Side-chain replacements in a nanobody against an archaeal UBC core domain protein

The target was a UBC core domain-containing protein from Archaea, or possibly one domain of it: MPELPYEIWKERIENEFKILKNLNVLEKDTLNWHENDVDFWVNINSQGYITKDNNEKITLKPINSHRIFIKLNRSFPYPGGIDLSWYSNIFHPNIHPVELPNSEKPGTGYICLNVLKQWSRLSDLESTVKSLQKLVENPNPDDPLNYDICTKAAKFFKKNPIEEFRKKNNFDETEEQEEKDEEDDIIIIDD

The starting design, and first baseline, was this nanobody: QLQLQESGPGLVKPSETLSLTCTVSGGSISSGPYAWGWIRQPPGKGLEWIGHILNNGYTDYNPSLENRVTISVDTSKNQFSLKLSSVTAADTAVYYCARSFGGFPPGLQPKFDYRGQGTLVTVSS

Structure prediction before any mutation:
Amino acid sequence: MPELPYEIWKERIENEFKILKNLNVLEKDTLNWHENDVDFWVNINSQGYITKDNNEKITLKPINSHRIFIKLNRSFPYPGGIDLSWYSNIFHPNIHPVELPNSEKPGTGYICLNVLKQWSRLSDLESTVKSLQKLVENPNPDDPLNYDICTKAAKFFKKNPIEEFRKKNNFDETEEQEEKDEEDDIIIIDD
Amino acid sequence: QLQLQESGPGLVKPSETLSLTCTVSGGSISSGPYAWGWIRQPPGKGLEWIGHILNNGYTDYNPSLENRVTISVDTSKNQFSLKLSSVTAADTAVYYCARSFGGFPPGLQPKFDYRGQGTLVTVSS
């Protein structure tokens, strides 16, 4: 299995971190170096959604900040060298986040790599971060992860295509979030 | 360098509780969303996953063992442990502690990136 020489591997990773800092996505003071890997947190901005409550009627609240854990292993930058775990809550067919506040159990952190690979080879951090942003904005309801919350999200976005949903809710989101106590601060799309 | 080391008694009597500790050095057990787990290899057989614990306390166990298994973590000592109750001769195995990244994909086995050297536990009167 190919591996870069150790000092070249480390130097390549240090260059990757310069790029992440320029993108302002690397979470401060989270770098954790080991001899054969490094792990860290990133925060990315992209328009996603969460469920407000665990009710039968799905109602969504927008979120724009996402926290993801990344490990670069000794095989980086070759295939399989980047490990990803999605931490922060999100309602998405292709993401099973660790943080599920309305669930008895946390999620797995899994991201559907087949969908993600439409935008990145997963061989560098810049394209990887950008592909995660694309994934948030482009859920694929035809290929959900096999978890209840992910299949629910797939059914929702089949009925409410994301492009139409975003256009409608961009005009309404601020007003509903700020003012309506008798309505939850939740954007509801019927049909 | 991250290292995992098993410790505990090598001989356990039938019906008693097998108790092992894994000491982690060269890294923090509470860092990141890693899973800290136990696997075993009975004589002449393949590896069997026992279970794991995440640093937030969530546990996941092999269904065939879940009635008898407890995995816990002590972040102040940088250790995690296994207790397997009501042991029989079938529980004789080499026990390994291991780290894996996150949970499992559906239908797949965990991927371990660091593993201890293993410790033989014999269940015998």

Every structure, and the effect of every sequence change, was computed rather than measured. Residues are numbered sequentially along each chain, without an antibody scheme.

The nanobody sat across several target strands and their neighbouring loops. In CDR1, Ser31 hydrogen-bonded to target Asn32, Pro33 lay against target Trp41 and Phe69, and Tyr34 hydrogen-bonded to target Asp39. In CDR2, Tyr58 rested on target Lys105 and Pro106. CDR3 placed Phe101 on the strands, and Pro105 and Pro106 against target Tyr110 and Tyr147, respectively. Its Arg99 and Tyr114 engaged target Asp37, while its Asp113 paired with target Lys71.

1. The replacement p.Arg99Glu in CDR3 was flagged for a large predicted affinity loss. Arg99 had formed a salt bridge with target Asp37, despite lying near the positive target Lys71. The variant had no reliable pose, but glutamate probably turned the attraction to that aspartate into repulsion.

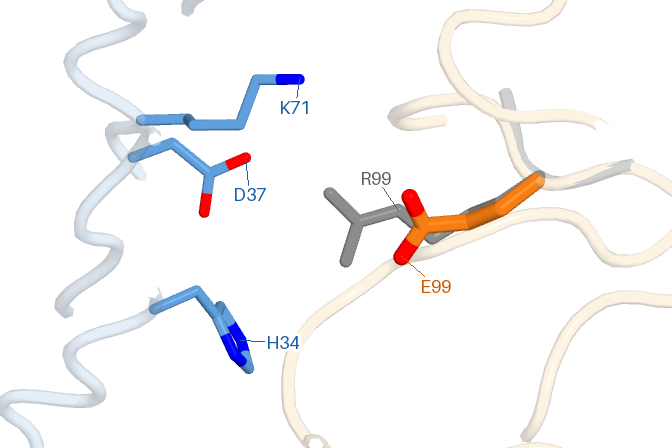
The p.Arg99Glu variant laid onto the earlier pose near target His34, Asp37 and Lys71, with the old side chain gray, the new one orange and target residues blue. Dashes in these pictures mark polar contacts in a single prediction; the text goes by what most predictions agree on, which may be fewer bonds.

2. With p.Pro33Asp and p.Tyr34Lys in CDR1 and p.Pro105Gln in CDR3, the complex was predicted to be far less stable. All three original rings had rested on target aromatic residues, and the variant could not be placed with confidence. Charged or polar groups are costly to bury on such surfaces, though no single replacement could be blamed.

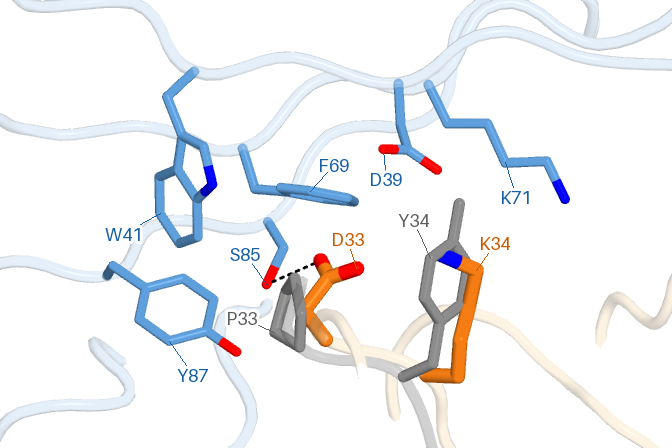
The replacements p.Pro33Asp and p.Tyr34Lys, with target Asp39, Trp41, Phe69 and Lys71.

3. Variant p.Arg99Leu gave a large predicted affinity loss. No dependable binding geometry emerged. Leucine removed the salt bridge to target Asp37 without adding a negative charge, suggesting that arginine's attraction mattered in itself and outweighed any repulsion from target Lys71.

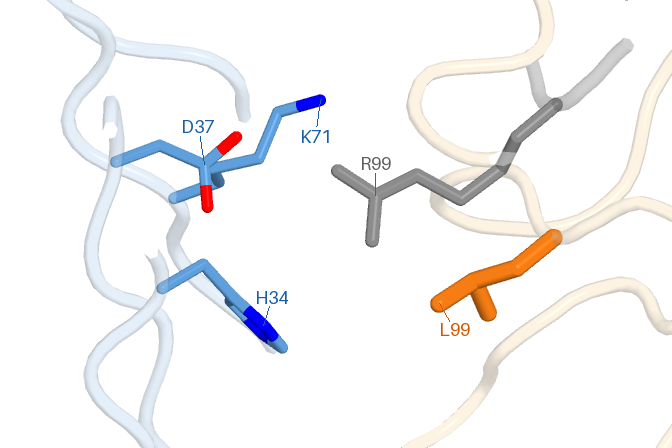
The replacement p.Arg99Leu, with target His34, Asp37 and Lys71.

4. Engineered into the baseline's CDR3, p.Phe101His, p.Pro105Phe and p.Pro106Glu greatly loosened predicted binding. Phe101 had covered target Phe69, Lys71, Asp83, Leu84 and Ser85, while the prolines met target tyrosines. The new pose was uncertain, so disrupted nonpolar packing was only a plausible explanation for their joint effect.

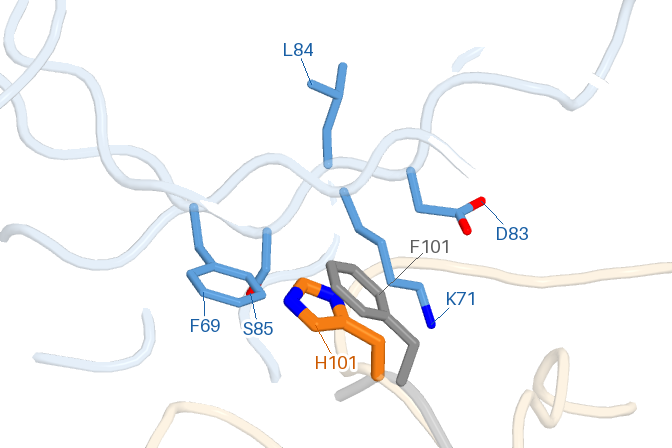
The replacement p.Phe101His, with target Phe69, Lys71, Asp83, Leu84 and Ser85.

5. On its own, p.Pro105Leu was flagged for a steep fall in predicted affinity. Pro105 had lain against target Tyr110, whereas the leucine variant found no convincing placement. Leucine is also nonpolar, so proline's compact shape or its restraint of the CDR3 backbone probably counted.

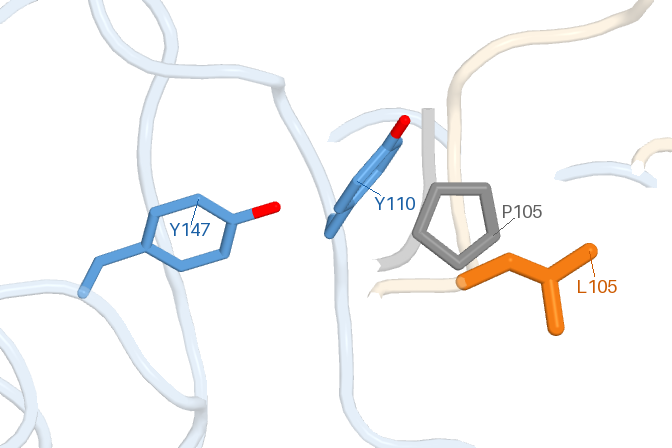
The replacement p.Pro105Leu, with target Tyr110 and Tyr147.

6. Once the binder acquired p.Ser31Leu and p.Pro33Ile in CDR1 and p.Tyr114Lys in CDR3, the modelled complex was far less stable. Its geometry was too uncertain to read. Losing the hydroxyl groups of Ser31 and Tyr114, residues that had bonded to target Asn32 and Asp37, may have contributed, but the effects were not separated.

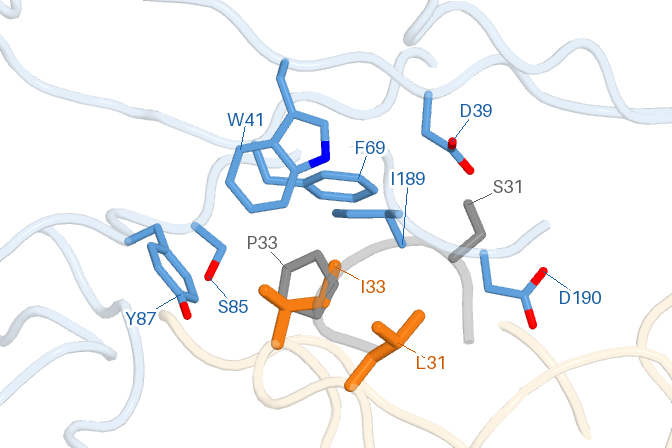
The replacements p.Pro33Ile and p.Ser31Leu, with target Asp39, Trp41, Phe69 and Tyr87.

7. The variant combining p.Pro33Val, p.Asn56Leu and p.Gly102His, one in each CDR, gave a predicted affinity gain. Val33 kept proline's contacts with target Trp41 and Phe69 and also reached target Tyr87. Where Gly102 had only grazed target Thr108, His102 hydrogen-bonded to the backbone of target Leu84 and lay against target Gly109 and Tyr110. Asn56 had brushed target Pro106, and Leu56 made no consistent contact. Fuller packing and the added bond plausibly helped, although credit belonged to the set. This variant became the baseline.

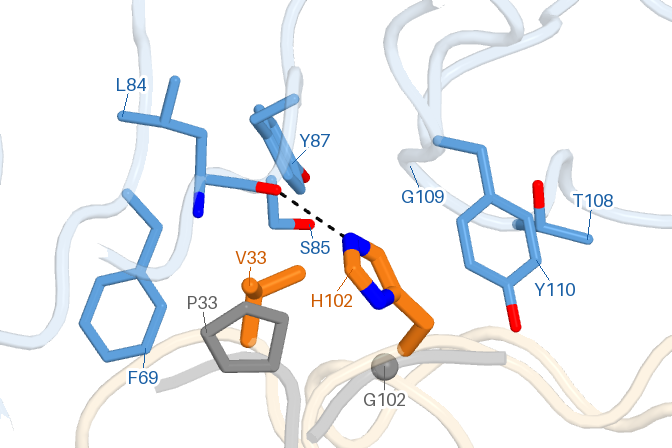
The replacements p.Pro33Val and p.Gly102His, with target Phe69, Leu84, Tyr87, Gly109 and Tyr110.

8. Introduced into that baseline, p.Asn55Glu and p.Tyr58Trp in CDR2 and p.Phe101Val in CDR3 sharply weakened predicted binding. Asn55 had hydrogen-bonded to target Tyr87, and Tyr58 had leaned on target Pro106. No trustworthy pose remained. Valine was probably too short to cover phenylalanine's patch on the strands, but either CDR2 replacement could also have hurt.

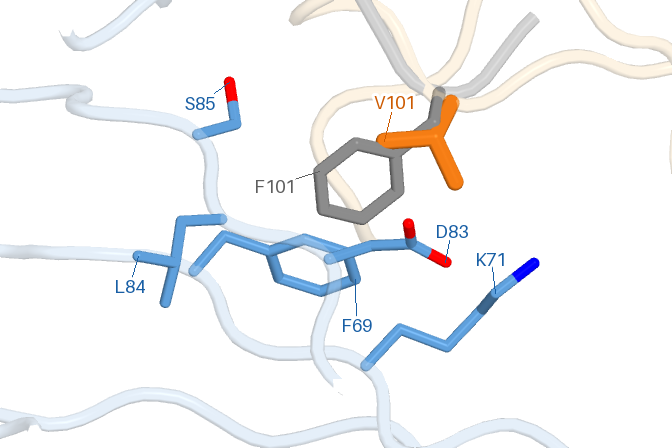
The replacement p.Phe101Val, with target Phe69, Lys71, Asp83, Leu84 and Ser85.

9. In CDR1, p.Gly32Phe was flagged for a predicted affinity loss. Glycine had scarcely met target Trp41 and Phe69, while phenylalanine pressed against target Trp41, Tyr87 and Val98. However, the nanobody shifted. Its Tyr58 gained contacts, but Val33 left target Trp41 and Tyr87, and binder Tyr34 lost its bond to target Asp39. The added ring apparently displaced interactions worth more than those it made.

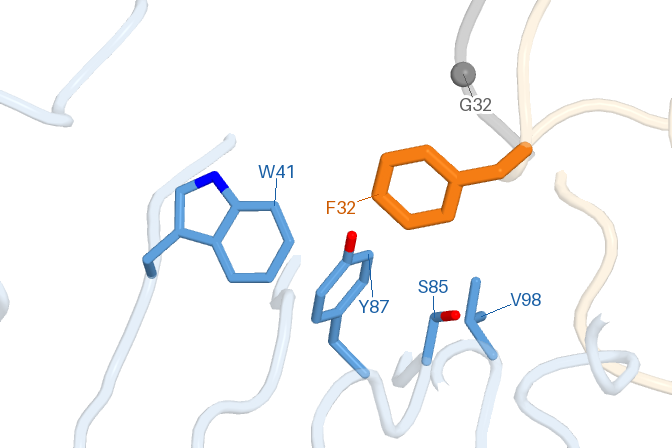
The replacement p.Gly32Phe, with the old binder laid onto the new pose near target Trp41, Tyr87 and Val98.

10. With p.Tyr34Asp in CDR1, the complex was expected to be much less stable. Tyrosine had bonded to target Asp39 and rested on target Phe69; aspartate instead formed a salt bridge with target Lys71. The pose moved, binder His102 changed partners, and binder Val33 and Phe101 each lost some packing. The new charge pair seemingly could not repay the loss of tyrosine's ring and hydroxyl.

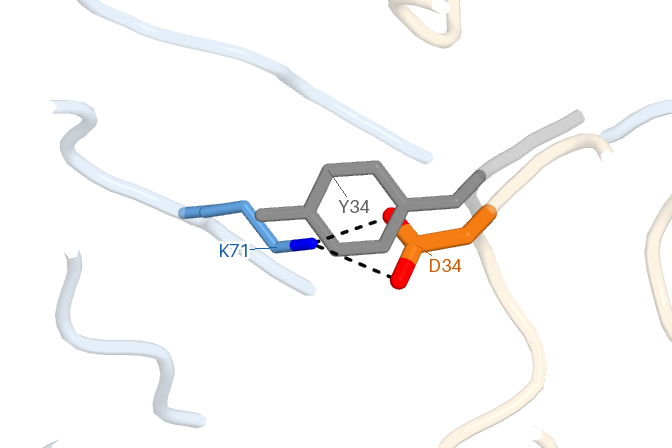
The replacement p.Tyr34Asp, with the old binder laid onto the new pose near target Lys71.

11. Variant p.Leu108Gln, in CDR3, gave a predicted affinity gain. Neither side chain made a lasting contact with the target. Elsewhere, binder His102 gave up its bond to target Leu84 and its packing on target Tyr110. It now hydrogen-bonded through its own backbone to target Ser85, and also bonded to the backbone of target Gly107. Glutamine may have altered how the loop settled, but direct contacts did not explain the gain. The replacement was carried into the baseline.

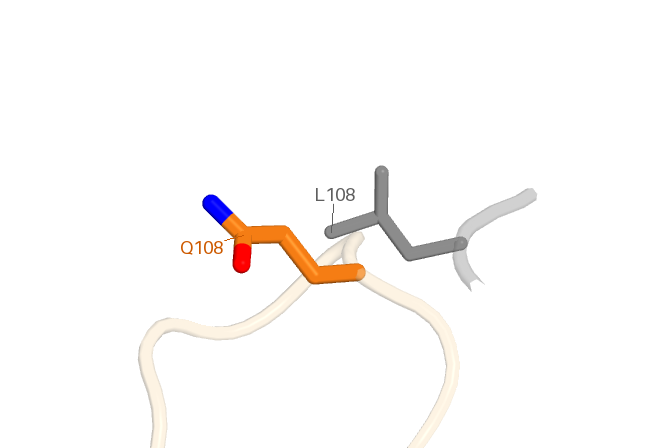
The replacement p.Leu108Gln, with the old binder laid onto the new pose and no target residue close enough to draw.

12. Built into the updated baseline, p.Pro105Phe loosened predicted binding. Phenylalanine kept the contact with target Tyr110 and added target Leu145, but binder Arg99 lost its salt bridge to target Asp37, and binder Gln1 left target Glu35. As with leucine, a larger nonpolar group seemed a poor substitute for proline's shaping of the loop.

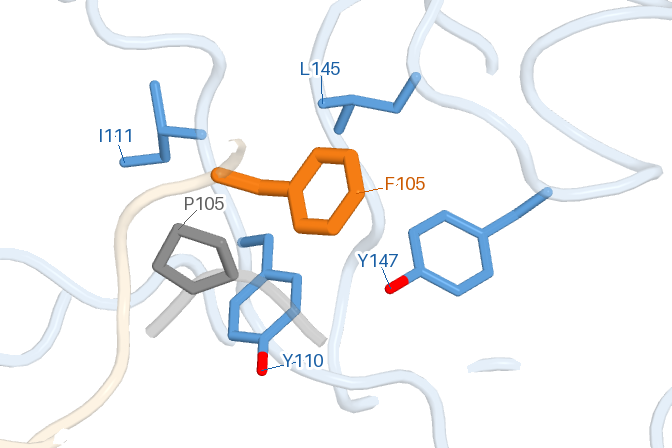
The replacement p.Pro105Phe, with target Tyr110, Ile111, Leu145 and Tyr147.

13. Together, p.Val33Asn, p.Leu56Phe and p.Arg99Tyr were flagged for a large predicted affinity loss. Asn33 still met target Trp41 and Phe69 but lacked valine's reach to target Tyr87 and Val98. Phe56 touched target Val98 as well as target Pro106, which leucine had by then reached. Tyr99 traded the salt bridge with target Asp37 for a hydrogen bond and packing with target His34. That trade fitted the earlier losses at position 99, though its share was unknown.

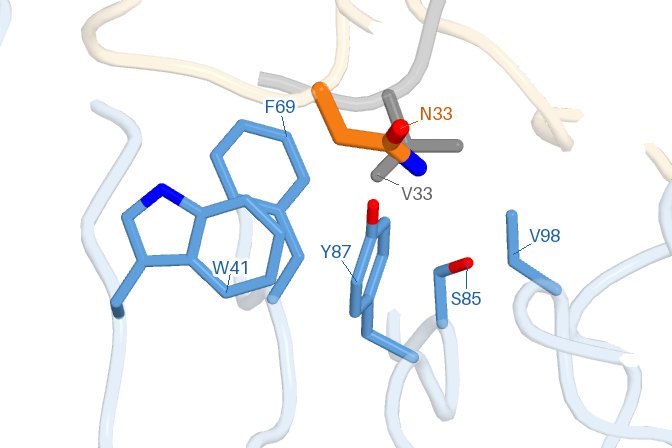
The replacement p.Val33Asn, with target Trp41, Phe69, Tyr87 and Val98.

14. When the binder acquired p.Leu56Val in CDR2, the modelled complex was about as stable as before. Leucine had rested on target Pro106, whereas the shorter valine only skimmed target Tyr87. Leucine's contact therefore appeared to contribute little, and the baseline stayed unchanged.

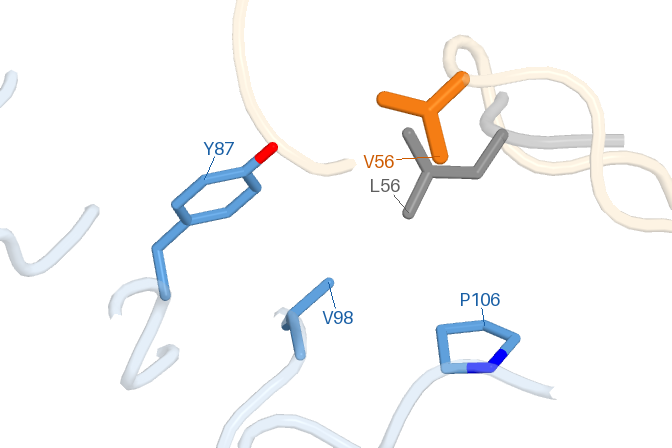
The replacement p.Leu56Val, with target Tyr87, Val98 and Pro106.

15. Variant p.Phe101Leu gave a predicted affinity loss. Leucine still touched target Phe69 and Asp83 but no longer target Lys71, Leu84 or Ser85, and binder His102 lost its backbone bond to that serine. This isolated replacement suggested that the site needed the breadth of the aromatic ring as well as hydrophobicity.

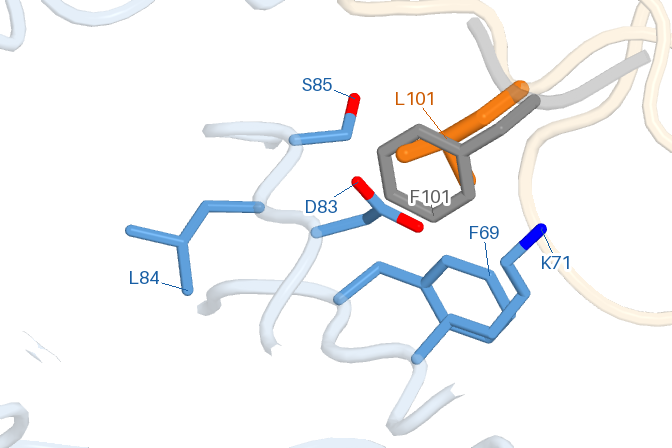
The replacement p.Phe101Leu, with target Phe69, Lys71, Asp83, Leu84 and Ser85.

16. Engineered into the baseline, p.Gly32Val greatly loosened predicted binding. Valine lay against target Trp41 and Tyr87 where glycine had made little contact, but binder Gln1 left target Glu35 and binder His102 lost its bond to target Ser85. Since phenylalanine had also fared poorly here, CDR1 probably relied on glycine's small size or backbone freedom.

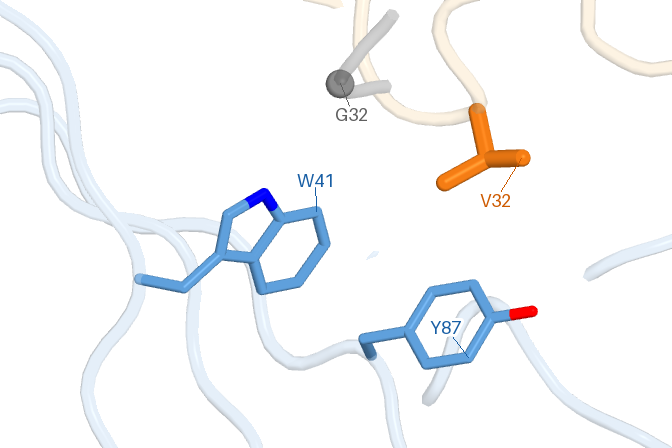
The replacement p.Gly32Val, with the old binder laid onto the new pose near target Trp41 and Tyr87.

The best design overall was variant 11, carrying p.Pro33Val, p.Asn56Leu, p.Gly102His and p.Leu108Gln. It was predicted to bind far better than the start, with moderate confidence in its modelled interface.

Its sequence was: QLQLQESGPGLVKPSETLSLTCTVSGGSISSGVYAWGWIRQPPGKGLEWIGHILNLGYTDYNPSLENRVTISVDTSKNQFSLKLSSVTAADTAVYYCARSFHGFPPGQQPKFDYRGQGTLVTVSS

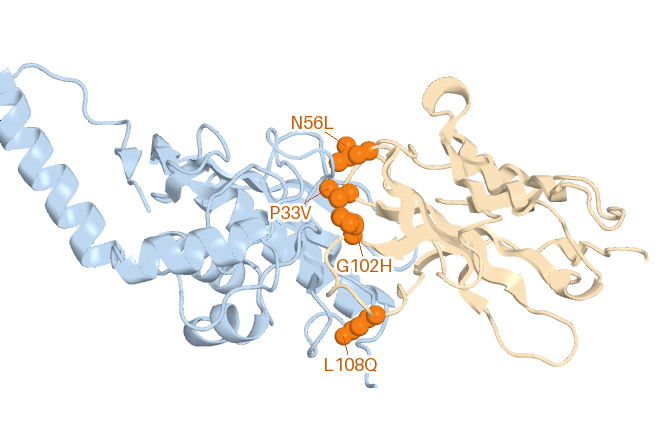
The whole final complex, with the target pale blue, the binder pale orange and side chains that differ from the start as orange spheres.

Against this target, the predictions favored broad aromatic side chains on the strands: binder Phe101 across target Phe69, Lys71 and Asp83 to Ser85, and binder Tyr34 bonded to target Asp39. They also favored a positive Arg99 opposite target Asp37, a rigid Pro105 against target Tyr110, and glycine at binder position 32.

A compact, nonpolar Val33 among the target's aromatic rings and a hydrogen-bonding His102 beside its Gly107 and Thr108 belonged to a favored combination, though neither was tested alone. At binder position 108, away from direct contact, polar glutamine was preferred to leucine, while position 56 accepted leucine or valine.

The predictions disfavored removing the positive charge at binder position 99, shrinking the side chain at 101, placing a charge at 34, and adding bulk at 32 or 105, even where the new side chain made contacts of its own.